The target was a SnoaL-like domain-containing protein from Sphingomonadaceae.

Target sequence: MKSLSEIVSSFMGTFNVGDYEAMLEFISDTAVYIDPNGIEHKGRAAVGEALAPGFAVSDSKSHYEVTATMIDEDQSMGLVTWTLLITAPDETQSSIDGLDILHVRDGKIILKDAFCKANEIAVRQVA

Starting nanobody (VHH), numbered sequentially like the target: DVQLVESGGGLVQPGGSLRLSCAASESIISKSIMAWYRQGPGEQRELVAVILPSGLTFYADSVKGRFTISRDNAKNMVYLLMSNLRPEDTAVYYCNRWGYGPWGQGTQVTVSS

Computed backbone of the complex, before any changes:
């Protein structure tokens, strides 16, 4: 049986390995991904499409450096902070700081709520 | 930019308690992910506690059950209540809006018998 900590760390690890199918195995059929722009992607297929660009082949190298993992066993939630390091083909480096709040049920991600340092305010119409 | 000033540190015996304060110059902390970090001598800065705009809180394993983060939006304050302090909690403590630089001066906590 995987612990909550193991589920969270293994899921985050798929982004460095670049294993898209392994990432999808962590995603519940009814999962929701809230991207850094505040857009909700509902269901495994939609979540997979939204996350697919991070698994695409690129001339740039990317690496997620997980900087903290915090687990709330009682609420079945994890908070992960990270820095995404991007190295261009000319070796120019850039970075993006990010944070994910992950809700887990039955060993799968049911909610991924993502934040990035460069977030924009999302204006939503109520009706 | 928001200015954040940490205070409340000091010298305390093992098992003791301290309440750290983080005063913000503007009222935006209610909409921000706020965090406490600490840095011991020669160590990297470590995330200790987080409070979300929703009020949800998260803690590092090393402090879970002993530390409590809270926020008073009316006073533009974030707090860290530290209980049952241990020598390994000795560090400079920093309050920050997650993803925001620069860091303040921090407040020193020293736990020594």
């Amino acid at each position: 049986m995987k612990s909550l900590s193991e589920i969270v760390s293994s899921f985050m690890g798929t982004f460095n390995v670049g294993d898209y199918e392994a990432m999808l195995e962590f995603i519940s059929d009814t999962a929701v991904y809230i991207d850094p722009n505040g857009i909700e992607h509902k269901g495994r297929a939609a979540v997979g499409e939204a996350l697919a660009p991070g698994f695409a082949v690129s001339d740039s190298k990317s690496h997620y450096e997980v900087t903290a993992t915090m687990i709330d066993e009682d609420q079945s939630m994890g908070l992960v902070t990270w820095t995404l390091l991007i190295t261009a083909p000319d070796e120019t480096q850039s970075s993006i700081d990010g944070l994910d709040i992950l809700h887990v049920r039955d060993g799968k991600i049911i909610l991924k709520d993502a934040f990035c340092k460069a977030n924009e305010i999302a204006v939503r119409q109520v009706a | 930019d928001v200015q954040l000033v940490e205070s409340g540190g000091g010298l305390v015996q093992p098992g003791g308690s301290l309440r750290l304060s983080c005063a913000a110059s503007e009222s935006i902390i209610s909409k921000s992910i706020m965090a406490w970090y600490r840095q011991g001598p020669g160590e990297q800065r470590e995330l200790v506690a987080v409070i979300l705009p929703s009020g949800l809180t998260f803690y590092a394993d090393s402090v879970k059950g002993r530390f409590t983060i809270s926020r008073d939006n009316a006073k533009n304050m974030v707090y860290l209540l530290m209980s049952n302090l241990r020598p390994e909690d000795t560090a400079v403590y920093y309050c920050n809006r997650w993803g925001y630089g620069p860091w303040g001066q921090g407040t020193q906590v020293t736990v020594s018998s």

All structures and binding effects described here were predicted by computer, and none was measured in a laboratory.

The substitution G99->D, in the nanobody's CDR3, probably improved binding, according to the predictions. The starting design had no reliable placement on the target, whereas this candidate settled into one, with D99 making a backbone hydrogen bond to target K117. It did so despite bringing a negative charge close to target D97. Glycine is very flexible, so replacing it may have steadied the loop. This candidate became the template.

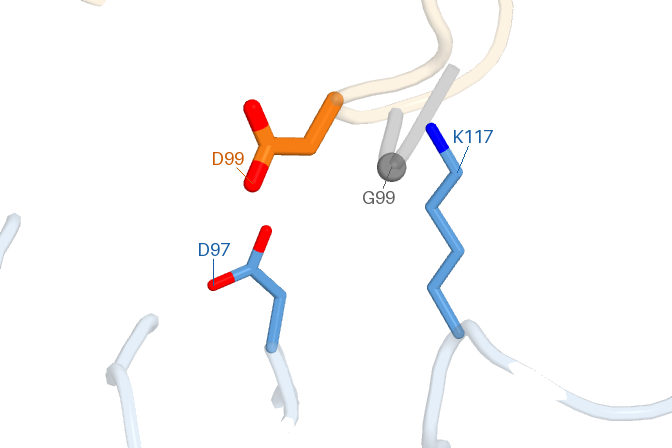
G99->D with target D97 and K117; in the close-ups, the old side chain is gray, the new one orange and the target's residues blue. Throughout, dashed lines are the polar contacts of just the one model drawn; the discussion ignores those that don't recur across predictions.

Consider Y100->I, next along CDR3. Relative to the template, predicted affinity was neither raised nor lowered. The tyrosine had rested against target K117, while the isoleucine only grazed K117 and I121. Giving up the ring at so little cost suggested that its contact contributed little. The template kept Y100.

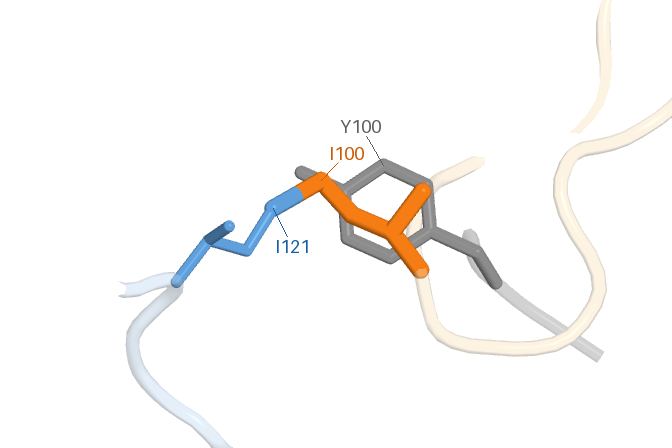
Y100->I with target I121, the old binder laid onto the new pose.

F58->W, in CDR2, seemed to diminish predicted affinity sharply. The phenylalanine had lain against target M70, M77, G78 and L79, a largely hydrophobic patch of β-strand where glycine's lack of a side chain leaves room for a ring. With tryptophan, the nanobody had no convincing binding position. The larger double ring may not have fitted the same space, and F58 stayed.

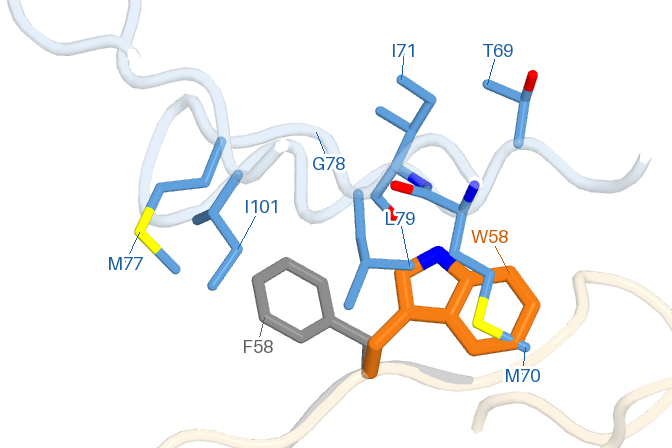
F58->W laid onto the template's pose, with target T69, M70, I71, M77, G78, L79 and I101.

Y100->L probably made no difference to modelled binding. Leucine only brushed target K117, where tyrosine had packed against it. Like isoleucine, it loosened the contact without a clear penalty, another sign that the interface did not depend on a ring here. The template was unchanged.

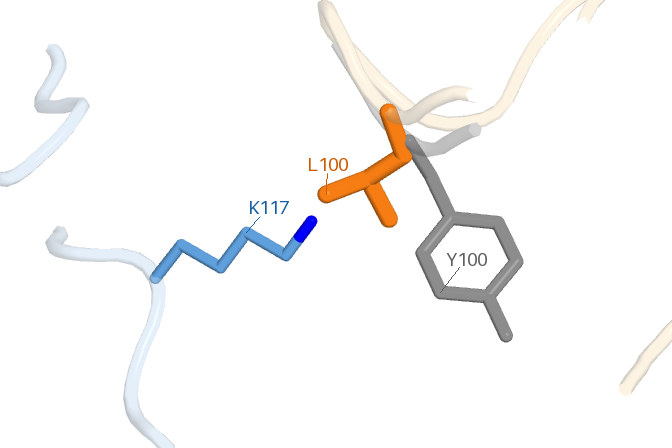
Y100->L with target K117.

Take T57->N, in CDR2. Against the template, computed affinity was greatly lowered. The threonine had made only glancing contact with target D72, yet the candidate could no longer be placed with confidence. That contact did not explain so large a loss. One possibility is that threonine, which favors extended backbone, helped hold the neighboring F58 in position. T57 was retained.

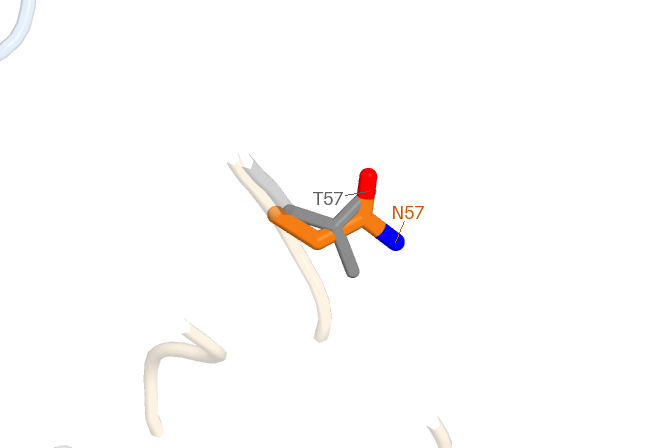
T57->N laid onto the template's pose, with no target residue close enough to be drawn.

F58->R appeared to weaken predicted binding severely. It put a flexible, positively charged side chain where the ring had covered target M70, M77, G78 and L79, and no dependable pose remained. Burying a charge against methionine and leucine is costly, which may have compounded the loss of the ring's fit. The candidate was dropped.

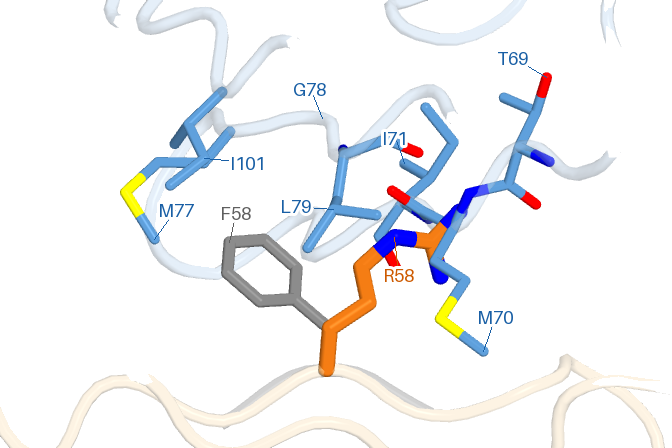
F58->R laid onto the template's pose, with target T69, M70, I71, M77, G78, L79 and I101.

L52->V, also in CDR2, probably improved binding in the model. Both leucine and valine packed against target I101, so the contacts alone did not account for the gain. Valine is shorter and has fewer conformations to give up on binding, and it may have made the same hydrophobic contact more comfortably. The template now carried D99 and V52.

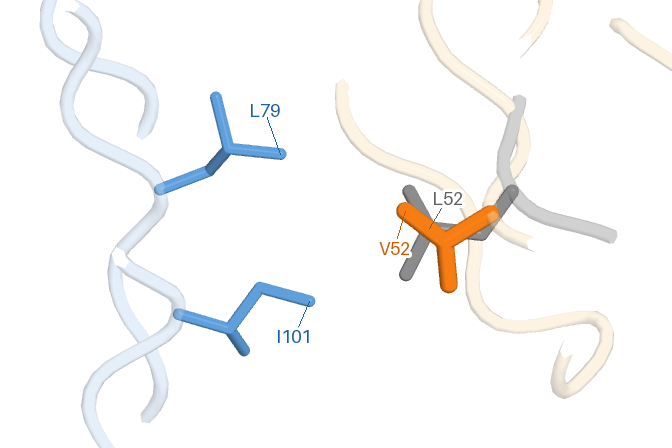
L52->V with target L79 and I101.

Consider W98->N, in CDR3. Compared with the new template, predicted affinity fell steeply. The tryptophan had spread across target T81, D97, G98, L99 and K117, and with asparagine the nanobody lost any well-defined placement. A small polar amide could presumably not replace a broad, flat ring lying over these strands. W98 stayed.

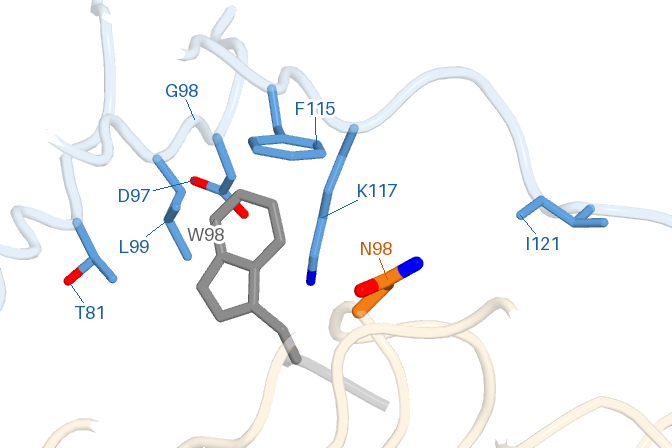
W98->N laid onto the template's pose, with target T81, D97, G98, L99, F115, K117 and I121.

F58->V seemed to diminish computed affinity greatly. Valine kept the position hydrophobic, but the packing on target M70, M77, G78 and L79 gave way to an uncertain pose. It was probably too short to span the patch, suggesting that shape mattered here as well as hydrophobicity. The template kept its phenylalanine.

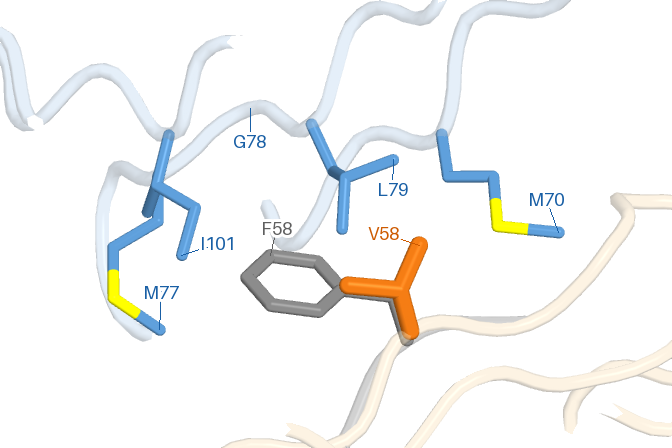
F58->V laid onto the template's pose, with target M70, M77, G78, L79 and I101.

L56->M/D99->M probably impaired binding, and by a wide margin in the predictions. In the template, L56 of CDR2 had leaned on target M77, and D99 had made its backbone hydrogen bond to target K117. The double methionine candidate had no trustworthy pose and was discarded. Removing the aspartate that first brought a stable placement was a plausible cause, but neither substitution was tested alone, so the blame could not be assigned.

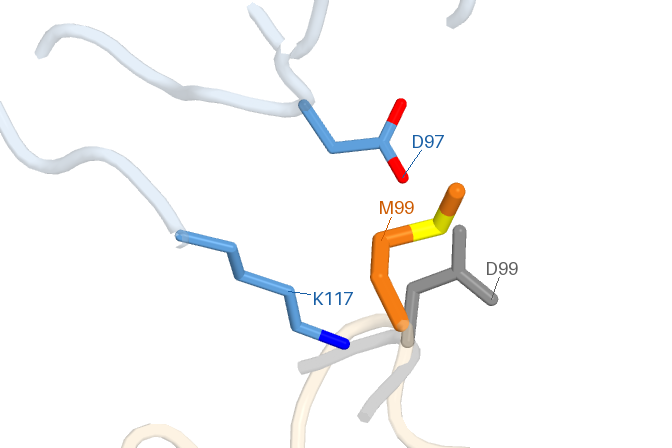
D99->M with target D97 and K117.

Now take F58->Y. Relative to the template, modelled affinity was much lower. Tyrosine adds only a hydroxyl to the ring that had sat on target M70, M77, G78 and L79, yet the nanobody no longer docked convincingly. The hydroxyl may have been crowded or buried without a partner. Together with tryptophan, arginine and valine, this pointed to a site closely matched to phenylalanine, which remained in the template.

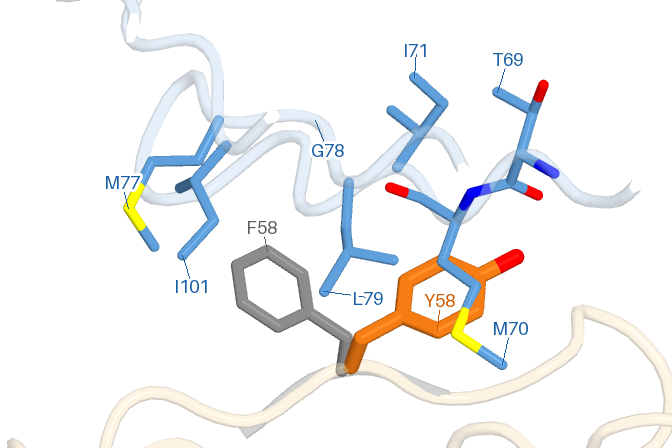
F58->Y laid onto the template's pose, with target T69, M70, I71, M77, G78, L79 and I101.

E26->I/W98->L appeared to reduce predicted affinity drastically. E26, in CDR1, had no consistent contact with the target, whereas W98 had covered target T81, D97, G98, L99 and K117. With both replaced, no reliable pose was found. The contacts made the tryptophan the likelier cause, although this pair could not establish that. Neither substitution was kept.

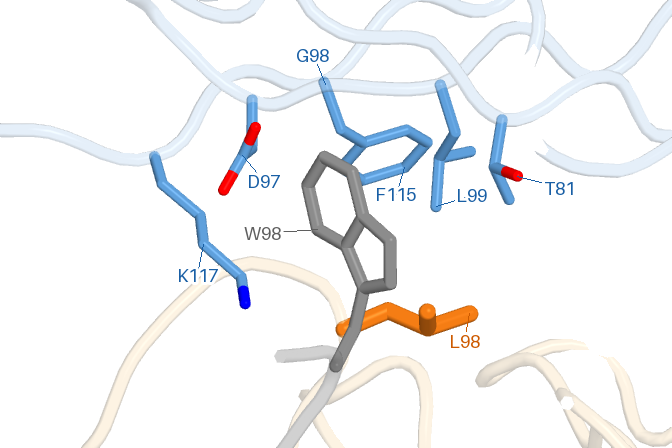
W98->L, from the E26->I/W98->L candidate, with target T81, D97, G98, L99, F115 and K117.

W98->L on its own probably impaired binding severely, as modelled. The packing across target T81, D97, G98, L99 and K117 again gave way to an uncertain placement, so this substitution was sufficient for a large loss without E26->I. Leucine is hydrophobic, but it apparently lacked the flat area this surface needed. The template stood.

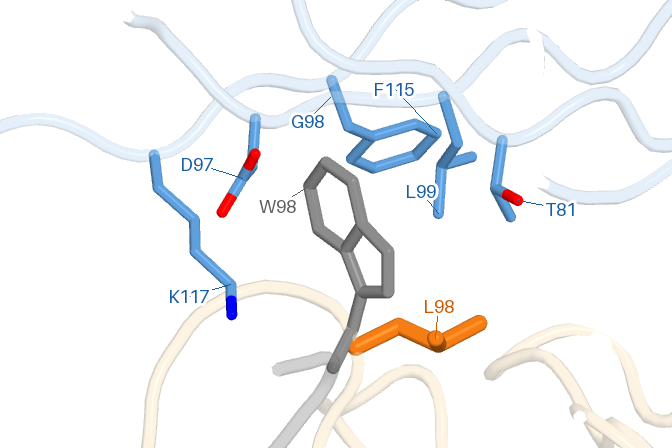
W98->L alone, with target T81, D97, G98, L99, F115 and K117.

Consider Y100->R. Predicted affinity ended up about level with the template's. Arginine gave up the tyrosine's packing on target K117 and lightly touched A118 and N119 instead. With aromatic, aliphatic and positively charged side chains all faring alike, position 100 looked like a tolerant spot at the rim of the interface. Tyrosine stayed in place.

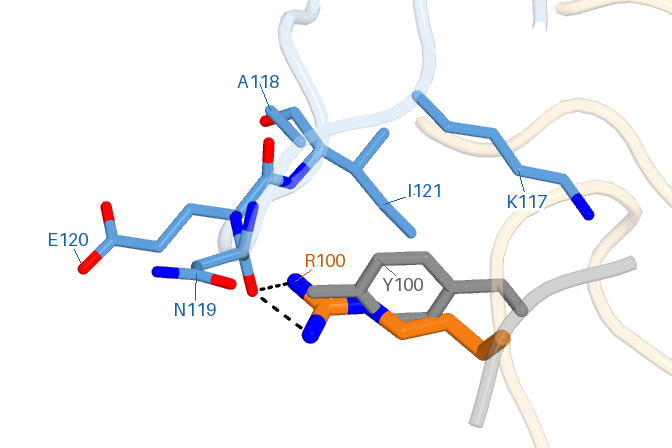
Y100->R with target K117, A118, N119, E120 and I121.

W98->F seemed to diminish predicted affinity, though less than asparagine or leucine had. Phenylalanine preserved the pose and still packed on target T81, G98 and L99, but it no longer reached D97 or K117. Elsewhere, nanobody V50 lost its contact with target M70, hinting at a shift in how the binder sat. A flat aromatic ring appeared to be the minimum here, with tryptophan's larger surface doing the job better. W98 was retained.

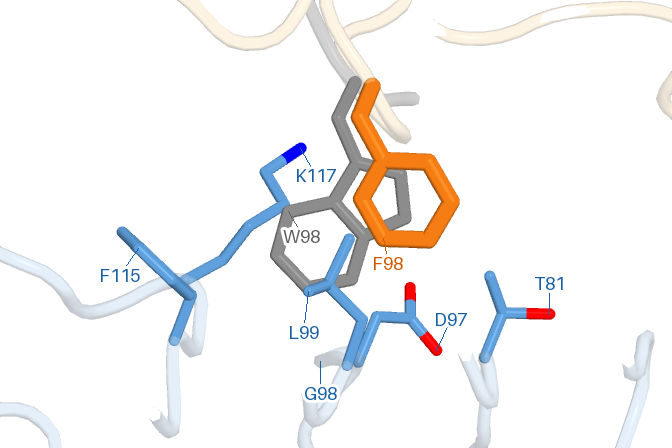
W98->F with target T81, D97, G98, L99, F115 and K117.

L56->H/Y100->D probably improved binding, with a large predicted gain over the template. H56 packed on target M77 as leucine had, while D100 had no lasting target contact in place of the tyrosine's packing on K117. Meanwhile, nanobody W98 gained a contact with target F115. Histidine's ring may have suited the methionine, or the smaller, acidic residue at position 100 may have let CDR3 settle differently near the lysine. Because the substitutions came together, neither could be credited alone. Both were carried forward.

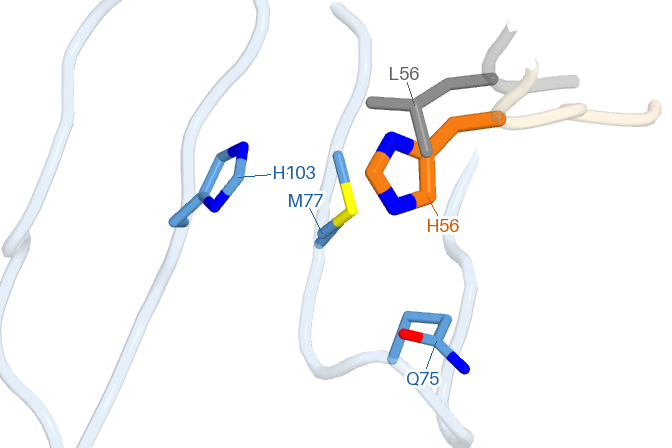
L56->H with target Q75, M77 and H103.

That candidate was the best overall. It combined L52->V/L56->H/G99->D/Y100->D, had a confidently modelled interface, and was predicted to bind far better than the starting nanobody.

Final sequence: DVQLVESGGGLVQPGGSLRLSCAASESIISKSIMAWYRQGPGEQRELVAVIVPSGHTFYADSVKGRFTISRDNAKNMVYLLMSNLRPEDTAVYYCNRWDDGPWGQGTQVTVSS

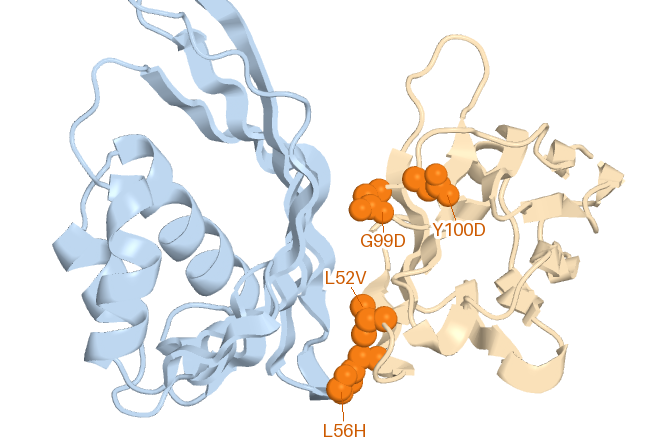
The whole final complex, with the target in pale blue, the nanobody in pale orange and the side chains that differ from the start as orange spheres.

On this target, the predictions favored two aromatic anchors laid against a largely hydrophobic face of β-strands. One was nanobody F58, which in the final design covered target M70, D72, M77, G78 and L79 and tolerated none of the larger, smaller or more polar replacements tried. The other was W98, spread over target T81, D97, G98, L99, F115 and C116, where phenylalanine was only a partial substitute.

Around these anchors, the favored design used mostly aliphatic side chains: I33 on target L99 and F115, L47 on M70, V50 on M70 and L79, and V52, preferred over leucine, on I101. Nanobody H56 rested on target M77, and framework K64 hydrogen-bonded to the backbone of target I71. Aspartate was preferred over glycine at binder position 99, where it ended up against target K117. Position 100 needed no firm contact, and its aspartate was favored as a pair with H56.

The predictions argued against altering F58, shrinking W98, or combining methionines at positions 56 and 99. They also disfavored asparagine in place of T57, a residue that seemed to matter despite scarcely meeting the target.